Client: What surface does this minibinder cover on its target, an SGNH hydrolase-type esterase domain-containing protein from Actinomycetes?

The target sequence: MYGTLLALTPSRYGGVVSEPRDLPVCIIGDSFVAGYGDETGRGWTAHLVEEGAGVGLSLHTTVAGIGGDTSEMILARWDEVDRRRAAFPTTAVIAEFGVNDVMEHEGALRVEEAGTVAALRGMIARAPEGRFLVVGPPPVVWEEVNERIAARAAAIAAVCSEAGVPFVPTFDSLRPGGAWMREVTAGDGAHPGRAGYEEFARVVSGPVLEWLGSLPDEEPG

The starting binder, 86 residues long: GLKEEIDKLFDEFEEVYEELKADKNNPDLQFDLLLLIFRIQNLIREYKEENGLSDDDEDIKEFYKKMRKIKKKRKDLFKEIREENK

Consultant: It covers a patch of loops and helices, mainly with its second helix. The target offers aromatic side chains there (Tyr36, Trp142, His191), small residues (Gly67, Gly68, Ala190) and several charges. Every structure and outcome here is a computed expectation, not a measurement, and real binding may differ.

Client: What does Phe31→Glu do in the binder?

Consultant: It is disfavored by the calculation. Phe31, in the second helix, rests against the target's Asn100, Met103, Trp142 and Ala190. With glutamate, the binder cannot be placed reliably, so the new contacts are unknown. A negative charge probably suits these largely nonpolar surroundings poorly. The starting sequence remains the working design.

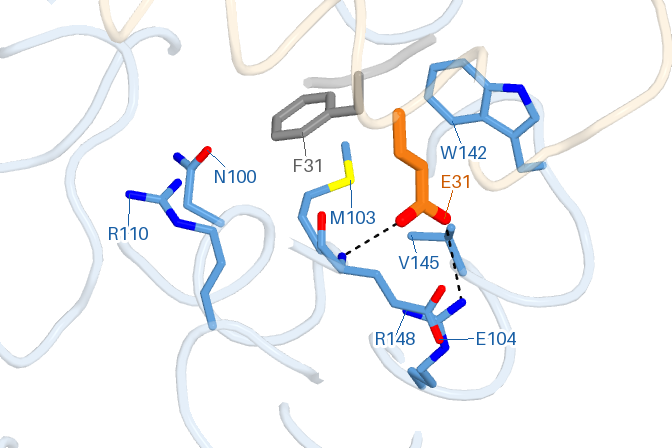
Phe31→Glu, with the old side chain in gray, the new one in orange, and target residues including Asn100, Met103 and Trp142 in blue. Throughout, dashed lines are the polar contacts of just the one model drawn; only those that persist from model to model count as bonds in the text.

Client: And Phe78→Val, in the third helix?

Consultant: Predicted affinity is about the same. Phe78 lies against the target's Asp188, whereas valine only grazes Gly187 and Asp188. The binder's Leu34 loses its contact with Asp188, while its Arg74 gains a hydrogen bond to that residue's backbone. These changes may offset each other. Phe78 stays.

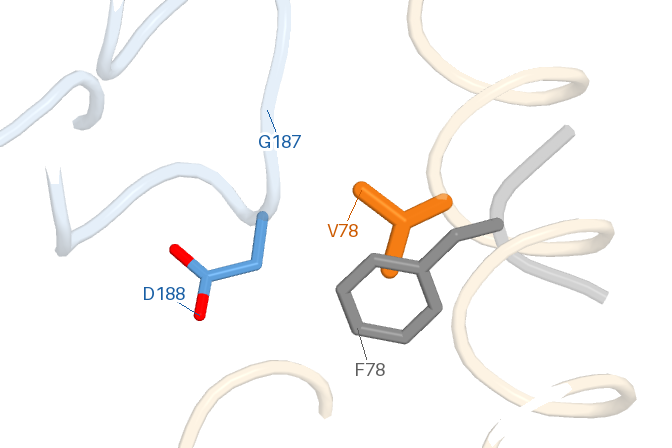
Phe78→Val beside the target's Gly187 and Asp188.

Client: How does the design with Arg45→Ile fare?

Consultant: The calculation has no real preference. Arg45, in the second helix, just brushes the target's Ile66, and isoleucine makes no lasting contact, so there seems little to lose. Arginine is retained.

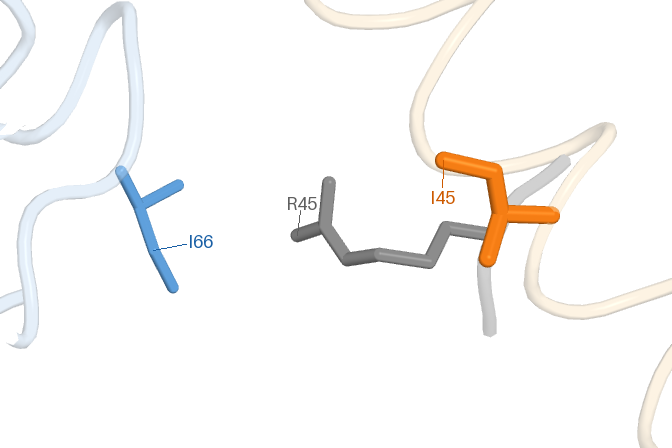
Arg45→Ile near the target's Ile66.

Client: What about Leu34→His?

Consultant: That mutation is expected to reduce affinity. Leu34 extends from the second helix to the target's Tyr36, Asp188 and His191. The histidine design has no dependable bound arrangement, so I can only infer that a polar ring fits worse than a branched hydrocarbon. Leucine stays.

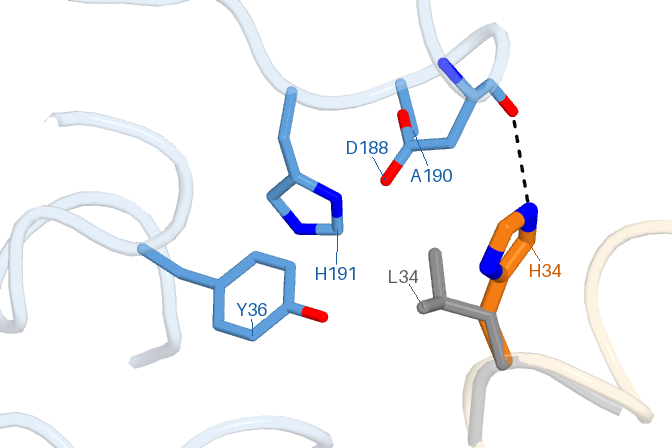
Leu34→His among the target's Tyr36, Asp188, Ala190 and His191.

Client: One helical turn along, what happens with Phe38→Met?

Consultant: The calculation strongly favors it. Phenylalanine contacts the target's Ser31, Tyr36, Gly67 and His191, and methionine keeps all but Ser31 in this design. The contacts alone don't explain so large a gain. Perhaps a slender, flexible side chain settles here more easily than a rigid ring. Met38 enters the working design.

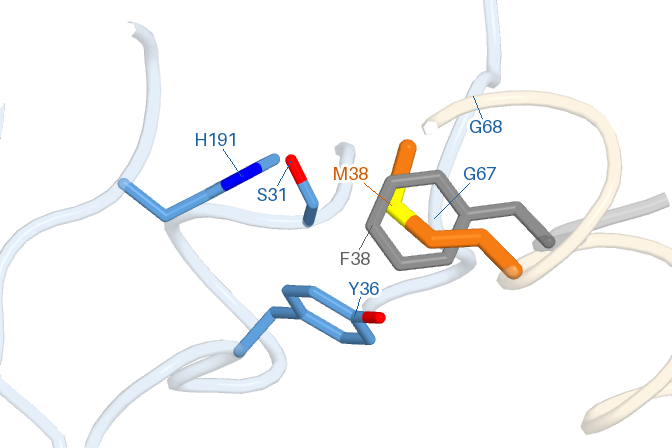
Phe38→Met with the target's Ser31, Tyr36, Gly67 and His191.

Client: Suppose Gln41→Glu is added to that.

Consultant: Expected affinity hardly moves. Either side chain only skims the target's Tyr36 from the second helix, and the added charge finds no partner. The mutation is left out.

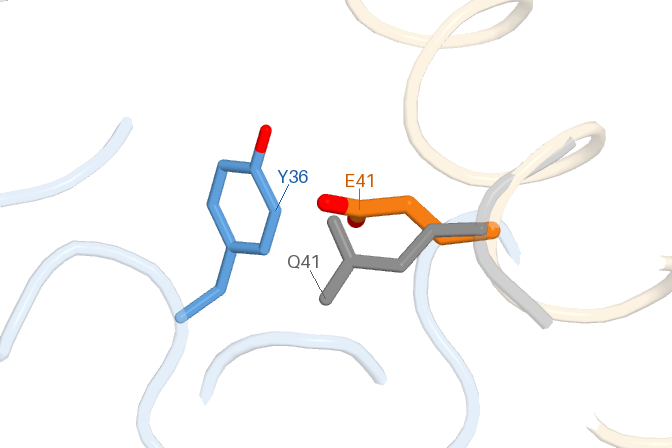
Gln41→Glu near the target's Tyr36.

Client: And Ile37→Leu, on the same helix?

Consultant: It comes out level in the calculation. Both isomers make only marginal contact with the target's Tyr36, so moving the branch point probably changes little. Ile37 remains.

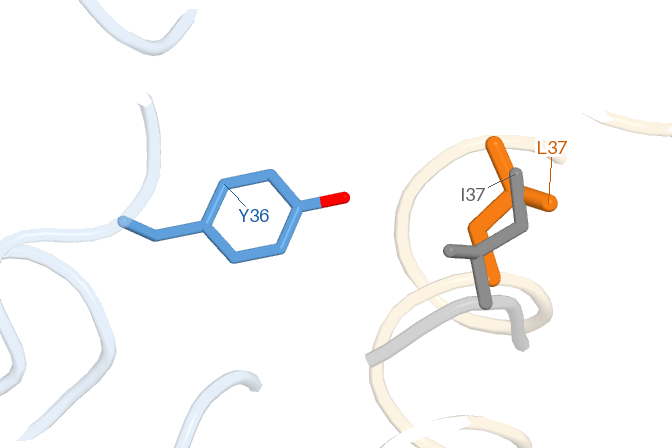
Ile37→Leu beside the target's Tyr36.

Client: What comes of Phe31→Tyr?

Consultant: This is expected to enhance affinity. In the working design, Phe31 meets the target's Asn100, Met103 and Ala190. Tyrosine preserves those contacts, restores the one with Trp142 seen at the start, and forms a hydrogen bond to Asn100. It likely helps by supplying a polar interaction while keeping an aromatic surface. Tyr31 is carried forward with Met38.

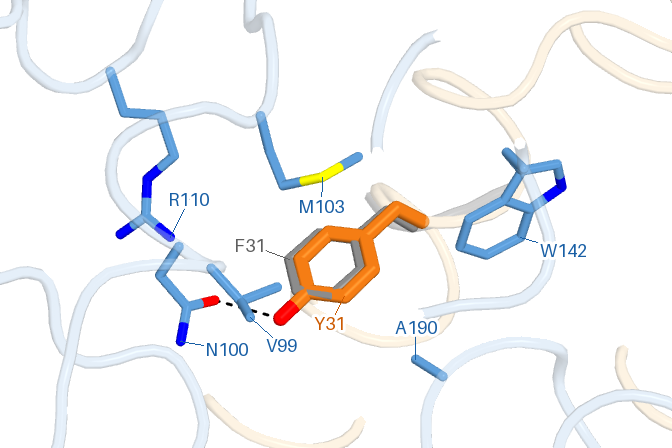
Phe31→Tyr amid the target's Asn100, Met103, Trp142 and Ala190.

Client: What is the effect of Lys79→Gln?

Consultant: It is neither favored nor disfavored by the calculation. Neither residue at this third-helix position holds a contact with the target, and lysine is kept.

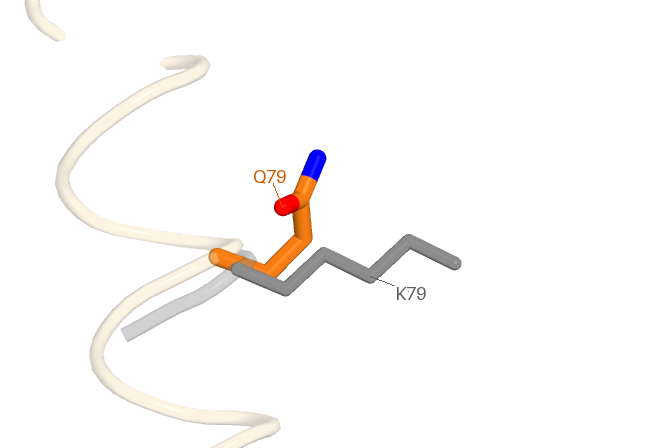
Lys79→Gln, with no target residue near enough to show.

Client: And reversing a charge in the first helix, with Glu12→Lys?

Consultant: Predicted binding is essentially unchanged. Glu12 only just reaches the target's His105, and lysine has no consistent partner. The position seems too peripheral for its charge to matter, and Glu12 stays.

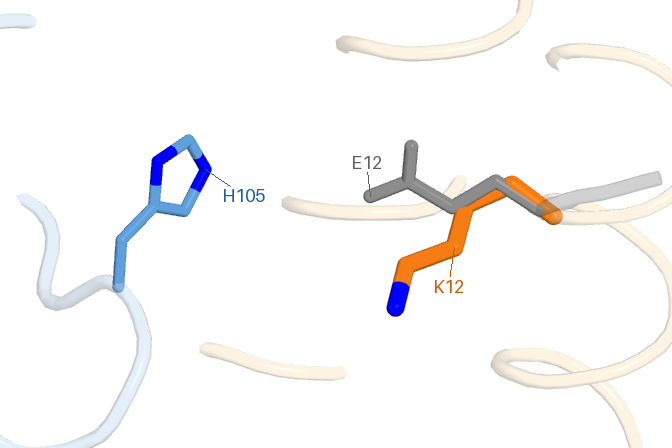
Glu12→Lys near the target's His105.

Client: How about Asp32→His, in the second helix?

Consultant: That design is favored by the calculation. Aspartate makes glancing contact with the target's Glu104 and His105, whereas histidine sits against His105. Elsewhere, the binder's Arg39 gains a salt bridge to the target's Asp69. Closer packing may help, as may removing a negative charge near Glu104, but this design doesn't separate the effects. His32 joins the working design.

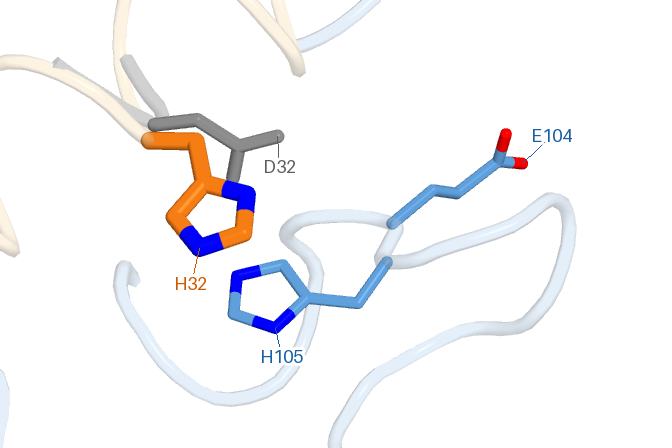
Asp32→His alongside the target's Glu104 and His105.

Client: With His32 present, what does Lys79→Gln do?

Consultant: Again, no appreciable change in affinity is expected. Position 79 still doesn't engage the target with either side chain, so the working design keeps lysine.

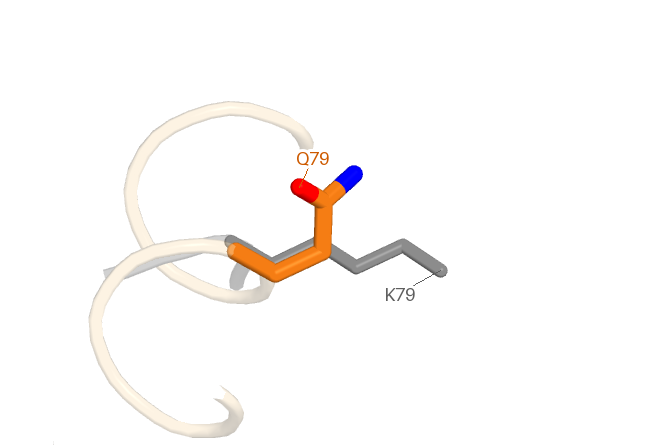
Lys79→Gln, with no target residue within drawing range.

Client: What about Tyr31→Arg?

Consultant: It is expected to reduce affinity sharply. Arginine still lies against the target's Met103 and Trp142 and reaches Val145, but it gives up the packing with Asn100 and Ala190 and the hydrogen bond to Asn100. The whole binder also shifts. Its Pro27 leaves Val145, and its Asp28 loses both packing and a backbone hydrogen bond with the target's Glu104, although its Asn42 gains a hydrogen bond to the backbone of the target's Gly67. Together with the glutamate result, this suggests that the site prefers a neutral aromatic ring to either charge. Tyr31 stays.

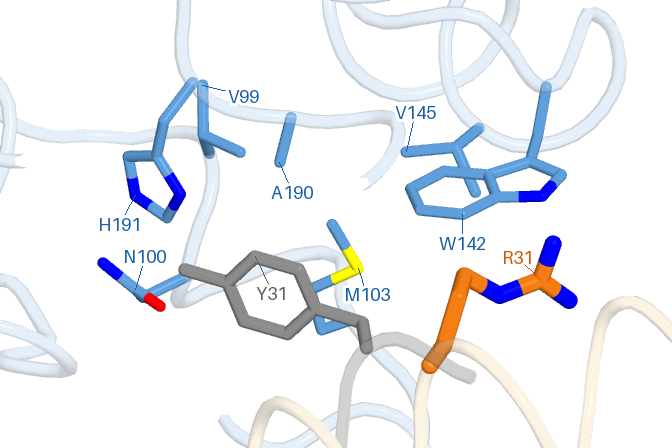
Tyr31→Arg with the target's Asn100, Met103, Trp142, Val145 and Ala190.

Client: How does Met38→Trp compare?

Consultant: The calculation disfavors it. In the current working design, Met38 touches the target's Ser31 as well as Tyr36, Gly67 and His191. Tryptophan retains only Tyr36, and the salt bridge between binder Arg39 and target Asp69 disappears. Since phenylalanine also trails methionine, bulky rigid rings probably fit this spot less well. Methionine is kept.

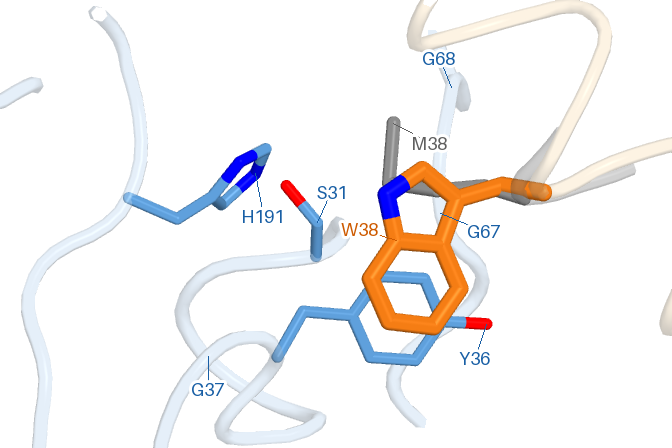
Met38→Trp among the target's Ser31, Tyr36, Gly67 and His191.

Client: And Gln41→Glu on this working design?

Consultant: The prediction is much the same with or without it. Both residues remain at the fringe of the target's Tyr36. The binder's Arg39 loses its salt bridge to the target's Asp69 at no evident cost. Gln41 remains.

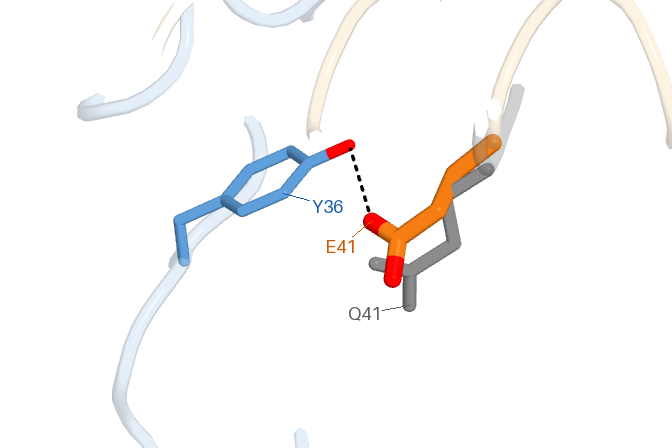
Gln41→Glu next to the target's Tyr36.

Client: What happens with Arg39→Gln?

Consultant: Affinity is expected to hold roughly steady. Arg39, in the second helix, pairs with the target's Asp69 but also sits near the target's positively charged Arg110. Glutamine loses the pairing and only grazes Arg110, so attraction and repulsion may vanish together. This also suggests that the salt bridge is not the main reason His32 is favored. Arg39 is retained.

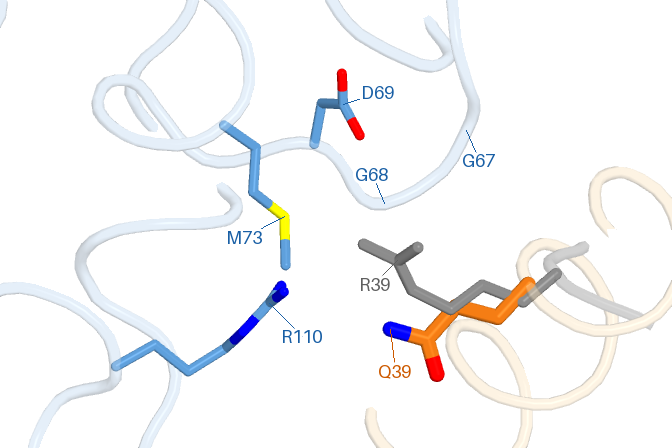
Arg39→Gln with target residues including Asp69 and Arg110.

Client: Which design comes out best overall?

Consultant: The one combining Phe38→Met, Phe31→Tyr and Asp32→His. The calculation favors it strongly over the start, and its interface is predicted with confidence.

Its sequence: GLKEEIDKLFDEFEEVYEELKADKNNPDLQYHLLLLIMRIQNLIREYKEENGLSDDDEDIKEFYKKMRKIKKKRKDLFKEIREENK

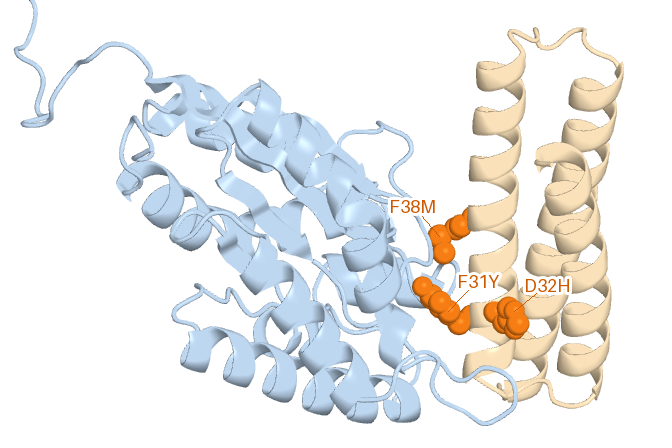
The whole final complex, with the target in pale blue, the binder in pale orange, and the binder's Tyr31, His32 and Met38 side chains as orange spheres.

Client: So what does this target want from a binder?

Consultant: The predictions favor an interface carried by the binder's second helix. They prefer an aromatic ring at position 31, best of those tried a tyrosine that hydrogen-bonds to the target's Asn100. At 38 they favor flexible, nonpolar methionine against the target's Tyr36, Gly67 and His191. Histidine is preferred to aspartate at 32, beside the target's His105, and nonpolar leucine to histidine at 34.

Around that core, the binder's Pro27 and Gln30 meet the target's Trp142, its Asp28 engages the target's Glu104 backbone and Arg148, and its Leu35 covers the target's Gly68 and Arg110. No mutation tests those positions, so their preferences are unknown.

The predictions argue against a charge at 31, a polar ring at 34 and a bulky aromatic at 38. They are largely indifferent to the mutations tried at binder positions 12, 37, 39, 41, 45, 78 and 79.